A histidine on a loop, followed directly by a proline, a lysine and an asparagine, marked the site studied here on a bacterial methyltransferase domain-containing protein. Several tyrosines lay nearby. All structures and binding effects were computed, and only experiments could confirm them.

The target sequence, possibly one domain of the protein, was: MEIKDWDKTYHGQGHVSKLAPAQFLQDNIALLPKGKALDLAMGEGRNALYLASHGYVVTAIDGSEAAVEKCLQLARERGVLINGVVGDLTCYSIPPEEYDLIINFYYLQRDLIPKIKSGLRPGGMVVFETYTEEQGRYGHPKNPAYLLKTNELLHSFIDYKVIVYRELVLNVKEAGKEKALASIIAQKP

The starting design, a 65-residue minibinder, was: EIDLSEYSIPMQKEIAREMIEEAYESGDKDLFKRVSKDIIDFFESKKDKKLLEEIKNIIEKIKSR

The two are predicted to dock like this:
């Protein structure tokens, strides 16, 4: 076995991505403005890495230093750049009119919504998806603090141009895998 | 197997707490041990010592009730 075959054996050619980017983001990437993007509560960076691979200048913030480090390692391996920030979102300040795109997936902190609005440039867009109160029927989370009320996400951005909105239950045919979600793409006037 | 990776860190902690509490309140001590172990294993894989300590403290607080 040649040296190059050894490398393929131990490092794999078809490596498994542990976490794919959010489907709602993937399905709608063509609708989103290019430029500077902010990923709030990025986790290990599945969405941030996706945006960076599509030419965005990405800042991504999470409270876990380990998660940010893992994202930055993956960014290096993929040849993309991410500005990873370790920070507490409860006291994070978003610079006004800084971003063309702000994304928020599977996290609800209601006082971030005005900060998202302030942080977007005119014509910039938010992409926001997380669980609704109906989720308690199917599993976690169950804490109302992390669950959108019916139409809450839509009403939160009523002063924006709503490009896409959905509020539905995914995977209804797969018991234990149901997700009751609200998803929005909205453009700042 | 428990995988909370799609959630933000604060939400991972809250969901973990919910799962541990539900297992504890069930009265099934074997279930409590299994759920607690699965959650610890998940957070150990993150290699974040501070977060893992927070999770262990949540488990101990619930167990001491």
């Amino acid at each position: 076995m040649e040296i190059k075959d050894w490398d393929k054996t131990y490092h794999g050619q078809g490596h498994v991505s542990k976490l794919a980017p959010a489907q709602f983001l993937q399905d709608n990437i063509a609708l989103l403005p290019k430029g500077k993007a902010l990923d709030l509560a990025m986790g290990e960076g599945r969405n941030a890495l996706y945006l960076a691979s599509h030419g965005y200048v990405v800042t991504a913030i999470d409270g876990s230093e380990a998660a940010v480090e893992k994202c930055l390692q993956l960014a290096r391996e993929r040849g993309v750049l991410i500005n990873g920030v370790v920070g507490d979102l409860t006291c994070y300040s978003i610079p006004p009119e800084e971003y063309d795109l702000i994304i928020n997936f599977y996290y609800l902190q209601r006082d971030l919504i005005p900060k998202i609005k302030s942080g977007l440039r005119p014509g910039g867009m938010v992409v926001f998806e997380t669980y609704t109160e109906e989720q308690g029927r199917y599993g976690h989370p169950k804490n109302p603090a992390y669950l959108l009320k019916t139409n809450e996400l839509l009403h939160s951005f009523i002063d924006y141009k709503v490009i896409v909105y959905r509020e539905l239950v995914l995977n209804v045919k797969e018991a234990g895998k149901e997700k009751a979600l609200a998803s929005i793409i909205a453009q700042k006037p | 197997e428990i995988d909370l990776s799609e959630y933000s860190i604060p939400m991972q902690k809250e969901i973990a707490r919910e799962m541990i509490e539900e297992a504890y309140e069930s009265g099934d001590k074997d279930l409590f041990k299994r759920v607690s172990k699965d959650i610890i294993d998940f957070f150990e894989s993150k290699k974040d010592k501070k977060l893992l300590e927070e999770i262990k403290n949540i488990i101990e607080k619930i167990k001491s009730r």

The binder met the target mainly through its N-terminal loop and first helix. Each mutant was made from the working design, the best so far, and compared with it.

The first mutant was E18V+K47E. Binder Glu18, in the first helix, had hydrogen-bonded to target His140 and the backbone of Lys142 and Asn143, while binder Lys47, in a loop, only grazed target Ala66. The pair was expected to help and became the working design. Val18 kept just its packing on His140, and Glu47 still grazed Ala66. Binder Tyr7 and Ser8 gained hydrogen bonds to the target backbone, which may have offset the losses.

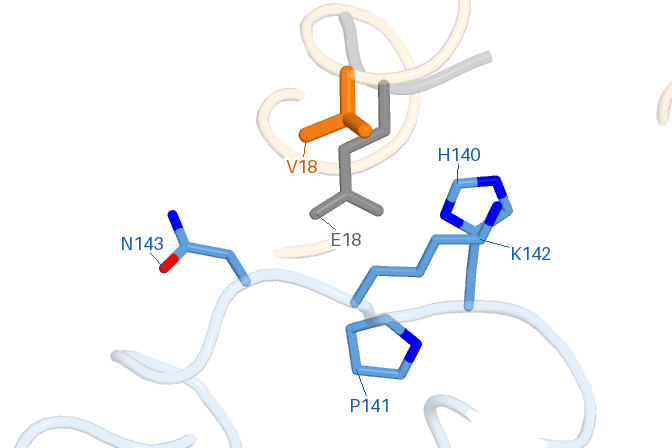
E18V beside target His140, Pro141, Lys142 and Asn143, with the old side chain gray, the new one orange and target residues blue. In every panel, a dashed line is a polar contact in that particular model; the text counts only contacts that most of the models share.

E6A+K46E changed two charged binder residues. Glu6, in the N-terminal loop, had formed a salt bridge with target Lys179 and hydrogen bonds with Arg46 and Tyr131. Lys46, in the second helix, had paired with target Glu44. This mutant was expected to hurt badly, and no reliable binding arrangement emerged. Both salt bridges became impossible, and like charges may have repelled at position 46, but the two effects could not be separated.

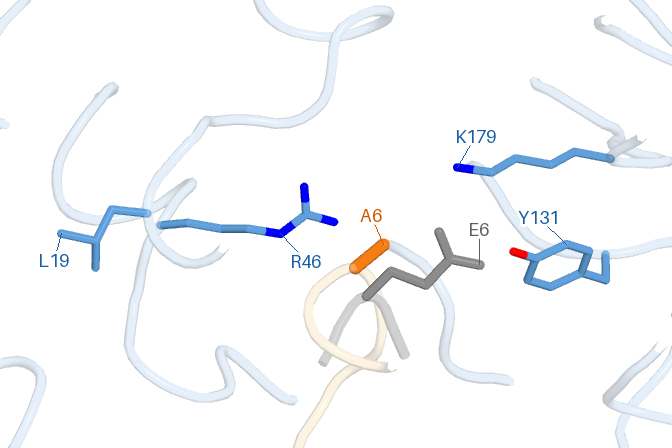
E6A with target Leu19, Arg46, Tyr131 and Lys179.

In V18E+E44K, binder Val18 had rested on target His140, and the binder's own Glu44, in the second helix, had lacked a stable partner. These mutations were expected to help, and both were carried forward. The restored Glu18 regained its hydrogen bonds to the target's histidine loop, while binder Tyr7 let go of His140 and Lys44 stayed clear of the interface. The recovered bonds were a plausible cause, although the charge reversal might also have contributed.

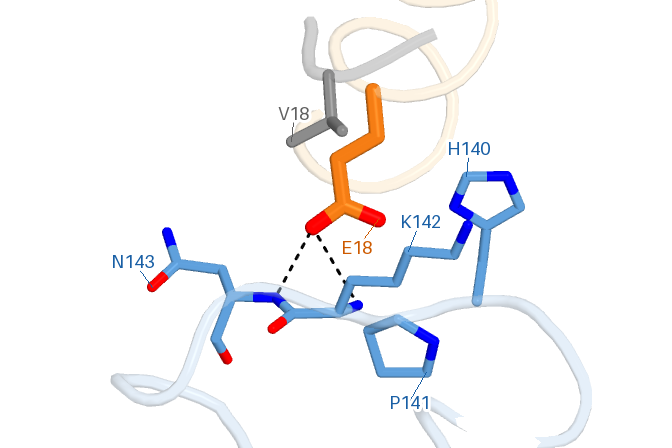
V18E with target His140, Pro141, Lys142 and Asn143.

S8Q+E18Y replaced Glu18, with its bonds to the histidine loop, and binder Ser8, a loop residue that had hydrogen-bonded to the backbone of target Tyr106 and packed against Tyr107. It was expected to hurt severely, and the binder could not be placed with confidence. Glutamine may have been too long to sit so near the target backbone, or tyrosine too bulky for the histidine loop.

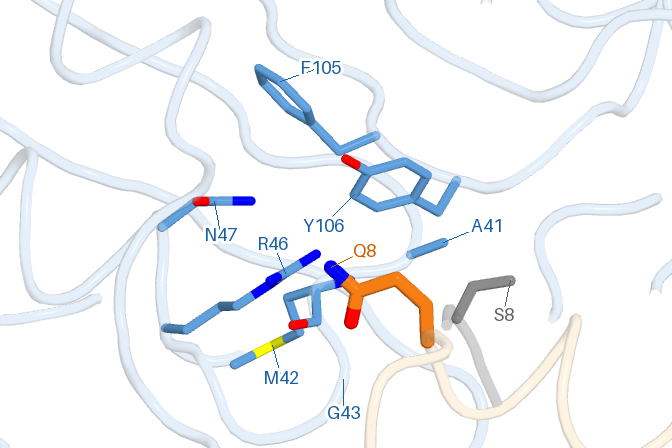
S8Q with target residues including Arg46, Phe105 and Tyr106.

E22D shortened a side chain in the binder's first helix that had formed a salt bridge with target Lys142. The mutation was expected to hurt. Asp22 kept the bridge, so the contacts did not explain the decline. Aspartate's shorter reach or lower helix propensity may have mattered.

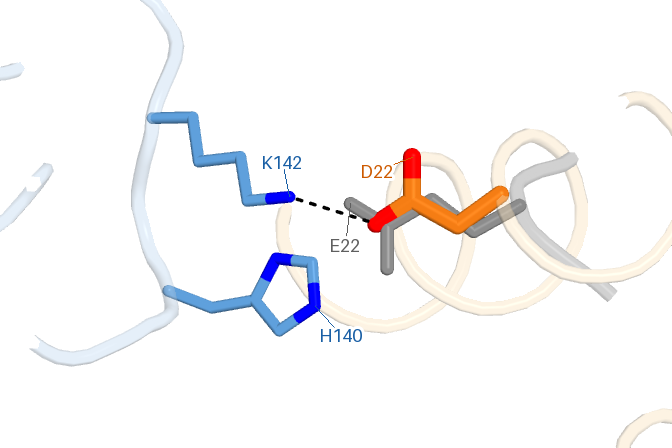
E22D with target His140 and Lys142.

E18D+D48N shortened binder Glu18 at the histidine loop and neutralized Asp48, a binder loop residue that had hydrogen-bonded to target Ser64 and lain against Ala66. Together they were expected to hurt greatly. With no trustworthy complex to inspect, lost reach and lost charge were both possible causes.

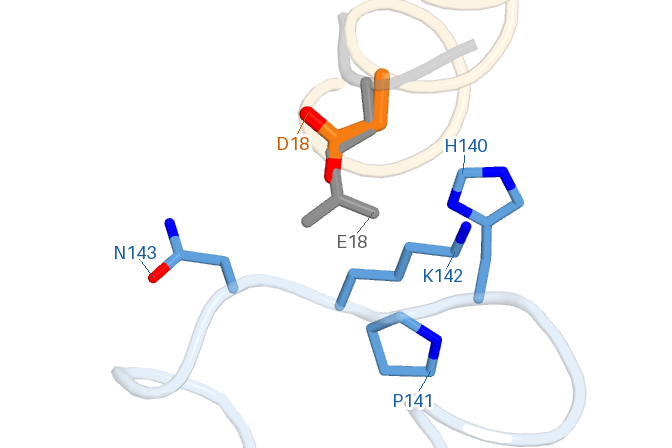
E18D, from the double mutant, with target His140, Pro141, Lys142 and Asn143.

E18D was then made alone, again replacing the glutamate bonded to target His140, Lys142 and Asn143. This was expected to hurt, though less than the pair, suggesting that D48N had added to the damage. Asp18 only brushed those three residues. It apparently carried a charge too short in reach to find its partners, whereas the uncharged valine tolerated earlier had at least packed on His140.

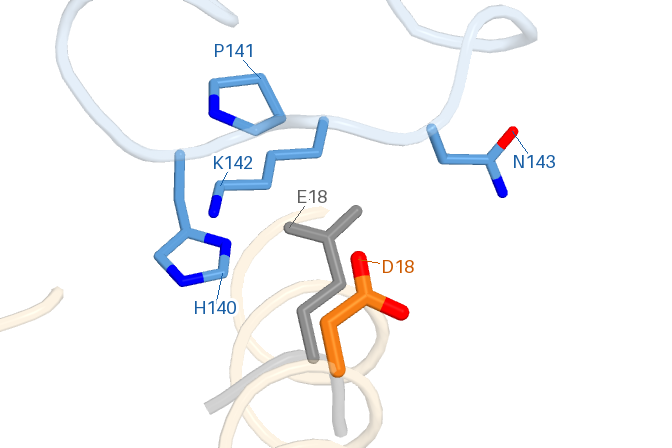
E18D alone with target His140, Pro141, Lys142 and Asn143.

E14D made the same substitution one helical turn earlier, where binder Glu14 had hydrogen-bonded to target Asn143 and packed against it and Tyr146. Here the change was expected to help, and it entered the working design. Asp14 kept all these interactions, so the shorter acid evidently reached far enough. The gain had no obvious source, since binder Glu6 lost its bond to target Tyr131 and Glu18 its packing on Pro141.

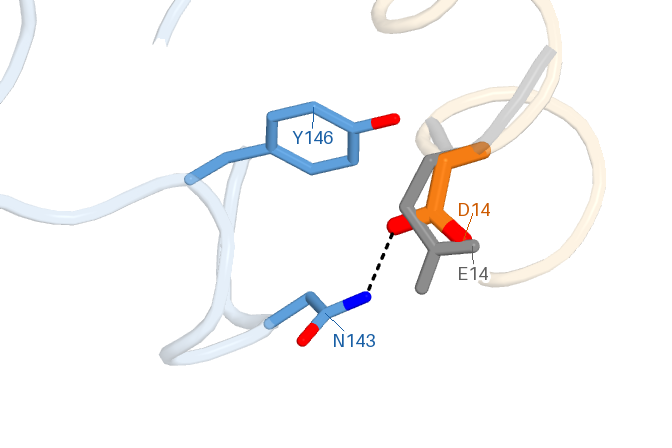
E14D with target Asn143 and Tyr146.

E1G+E6G+Y7G+M11I remodelled the binder's N-terminal region. Glu1 had made no lasting contact, Glu6 had paired with target Lys179, and Tyr7 had leaned on target Tyr131. Met11, in the first helix, had nestled among target Tyr106, Tyr107, Tyr131, Pro141 and Tyr146. The combination was expected to hurt substantially. The binder shifted, Gly1 bonded through its backbone to target His11, and Gly6 and Gly7 made only glancing contacts. Ile11 still met three of the tyrosines. The glycines probably loosened the loop while removing useful side chains, though no mutation was isolated.

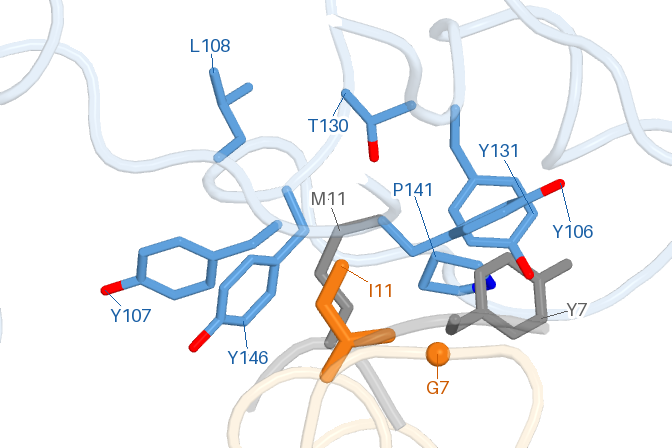
M11I and Y7G with target residues including Tyr106, Tyr107, Tyr131 and Tyr146.

E6G+K56L replaced binder Glu6, the partner of target Lys179, and Lys56, a third-helix residue without steady target contact. It was expected to hurt considerably. The binder again moved, with Gly6 making only a backbone hydrogen bond to target Arg46 and Leu56 skimming target Ile3. Every mutant lacking Glu6 had fared poorly, which implicated its salt bridge, although each had carried other mutations.

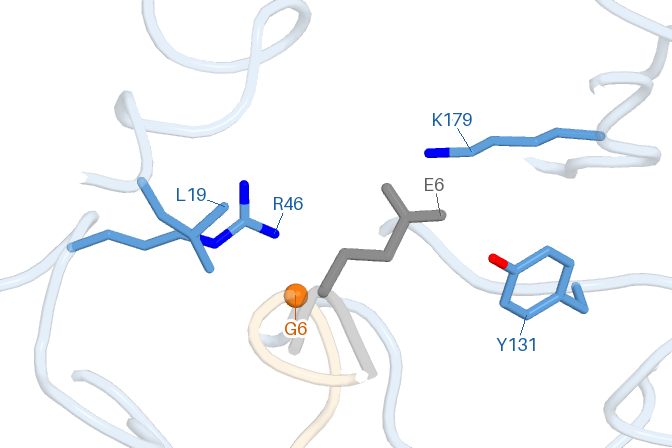
E6G with target Leu19, Arg46, Tyr131 and Lys179.

K37R exchanged basic residues in the binder's second helix, where Lys37 had not engaged the target. It was expected to make little difference and was not kept. Arg37 likewise found no partner, consistent with a conservative change away from the interface.

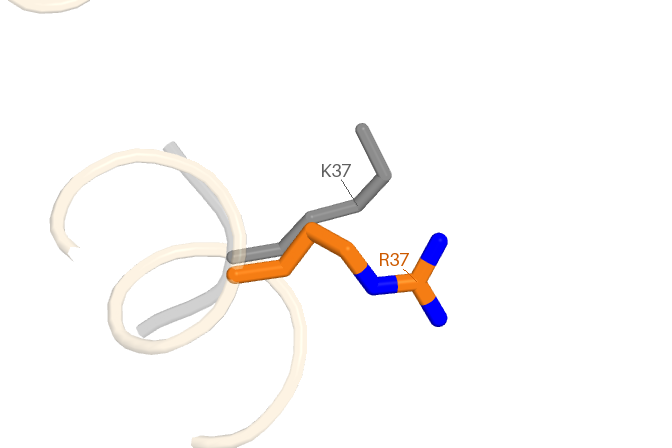
K37R, with no target residue close enough to draw.

K33E reversed a charge on the same helix, at another lysine with no regular target contact. Predicted binding was essentially unchanged, and the working design stood. Glu33 also stayed off the target, suggesting that charge mattered little there.

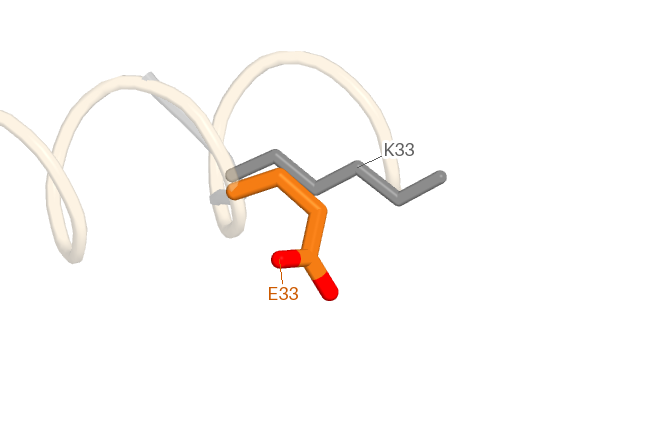
K33E, with no target residue near enough to show.

M11E+M19L altered two methionines in the binder's first helix. Met11 had occupied the target's tyrosine cluster, and Met19 had packed on target His140. The pair was expected to hurt markedly. Glu11 bonded to the backbone of target Leu108 but lost Tyr106, Tyr131 and Pro141. Leu19 kept His140 and added target Trp6, while binder Glu18 lost its hydrogen bond to His140. A charge among aromatic rings was the likelier problem, though Leu19 may have shared the blame.

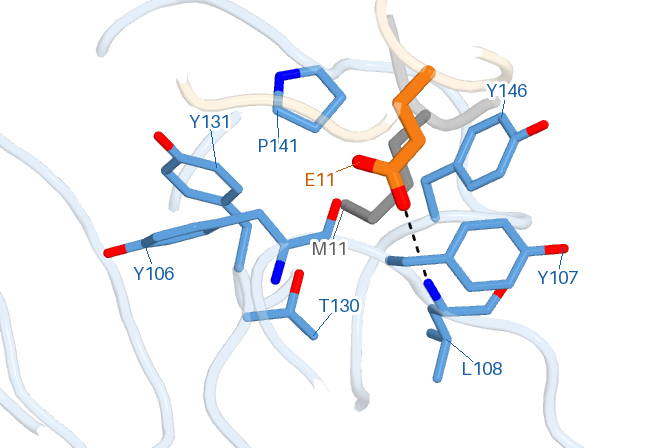
M11E with target residues including Tyr106, Tyr107, Leu108, Tyr131 and Tyr146.

D14V put a branched, nonpolar side chain where binder Asp14 had hydrogen-bonded to target Asn143 and packed on it and Tyr146. This single mutation was expected to hurt sharply. Val14 retained only Tyr146, and binder Ser8 and Met11 both lost contacts with target Tyr106. Valine seemed a poor neighbour for the asparagine, and its misfit apparently spread along the interface.

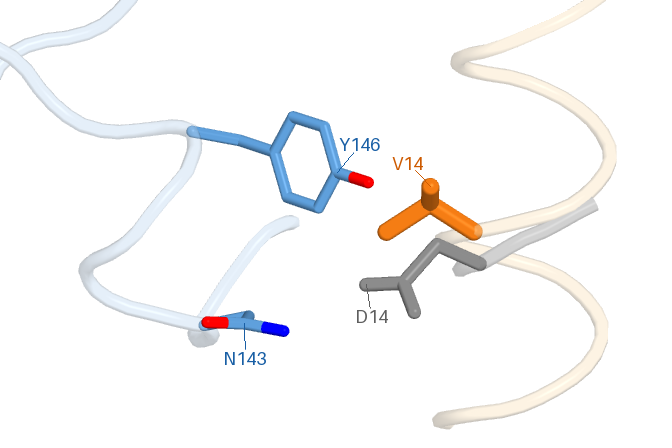
D14V with target Asn143 and Tyr146.

Y7L+M11I+D14E+K37R came next. Binder Tyr7 had rested on target Tyr131, Met11 had filled the tyrosine cluster, Asp14 had bonded to target Asn143, and Lys37 had been free. The set was expected to help, and all four mutations joined the working design. Leu7 packed on both Tyr106 and Tyr131 of the target, while Ile11 met these and Tyr146. Glu14 kept the bond to Asn143, and Arg37 remained free. Since K37R had been neutral and Asp14 previously preferred, the aliphatic pair was the probable source of the gain. Ile11 thus seemed unlikely to explain the earlier result with the glycines.

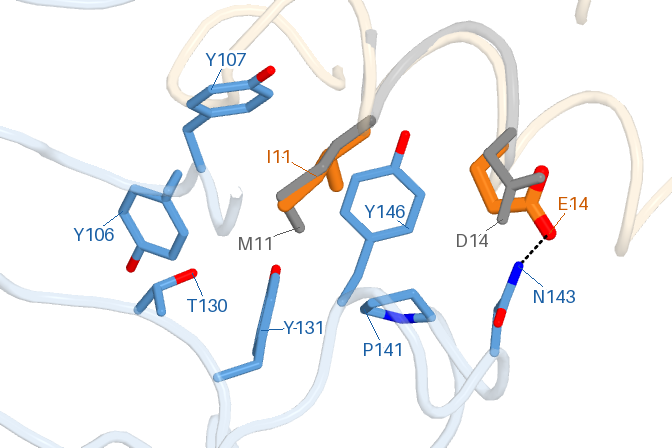
M11I and D14E with target residues including Tyr106, Tyr131, Asn143 and Tyr146.

E14Q removed the charge from binder Glu14, which had hydrogen-bonded to target Asn143 and packed against it and Tyr146. It was expected neither to help nor to hurt, and was not adopted. Gln14 lost the hydrogen bond but kept both packing contacts. Unlike valine, it stayed against Asn143, suggesting that a polar side chain fitting there mattered more than the charge or the bond itself.

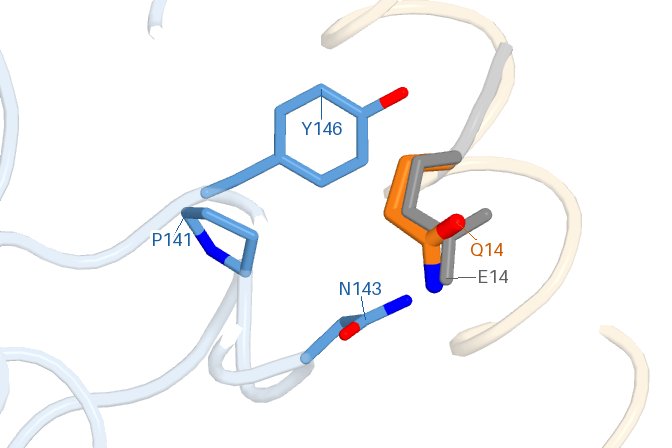
E14Q with target Pro141, Asn143 and Tyr146.

The best design overall carried Y7L+M11I+K37R+E44K+K47E relative to the start. It was predicted to bind far better than the starting design, with a confidently modelled interface.

Its sequence was: EIDLSELSIPIQKEIAREMIEEAYESGDKDLFKRVSRDIIDFFKSKEDKKLLEEIKNIIEKIKSR

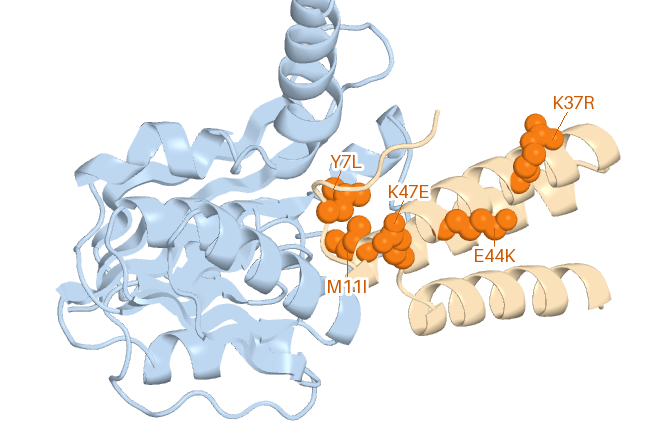
The final complex, with the target pale blue, the binder pale orange and side chains differing from the start as orange spheres.

The predictions favored a binder that laid nonpolar side chains on the target's tyrosines and polar ones along its histidine loop. Binder Leu7 and Ile11 together suited target Tyr106 and Tyr131, with Pro10 against Tyr107 and Tyr146 and the small Ser8 bonded to the Tyr106 backbone. Binder position 14 accepted aspartate, glutamate or glutamine beside target Asn143. At binder positions 18 and 22, facing target His140 and Lys142, glutamate was preferred to aspartate, although valine was tolerated at 18. Binder Ile15 and Met19 added packing on His140.

The favored designs also kept binder Glu6 paired with target Lys179, binder Lys46 with target Glu44, and binder Asp48 with target Ser64, though these were only tested in combination. The clearest changes to avoid were valine at binder position 14 and shorter acids at 18 and 22. Glycines in the N-terminal loop, a charge at 11, and bulkier residues at 8 and 18 were also suspect, whereas the substitutions at 33 and 37 had little predicted effect.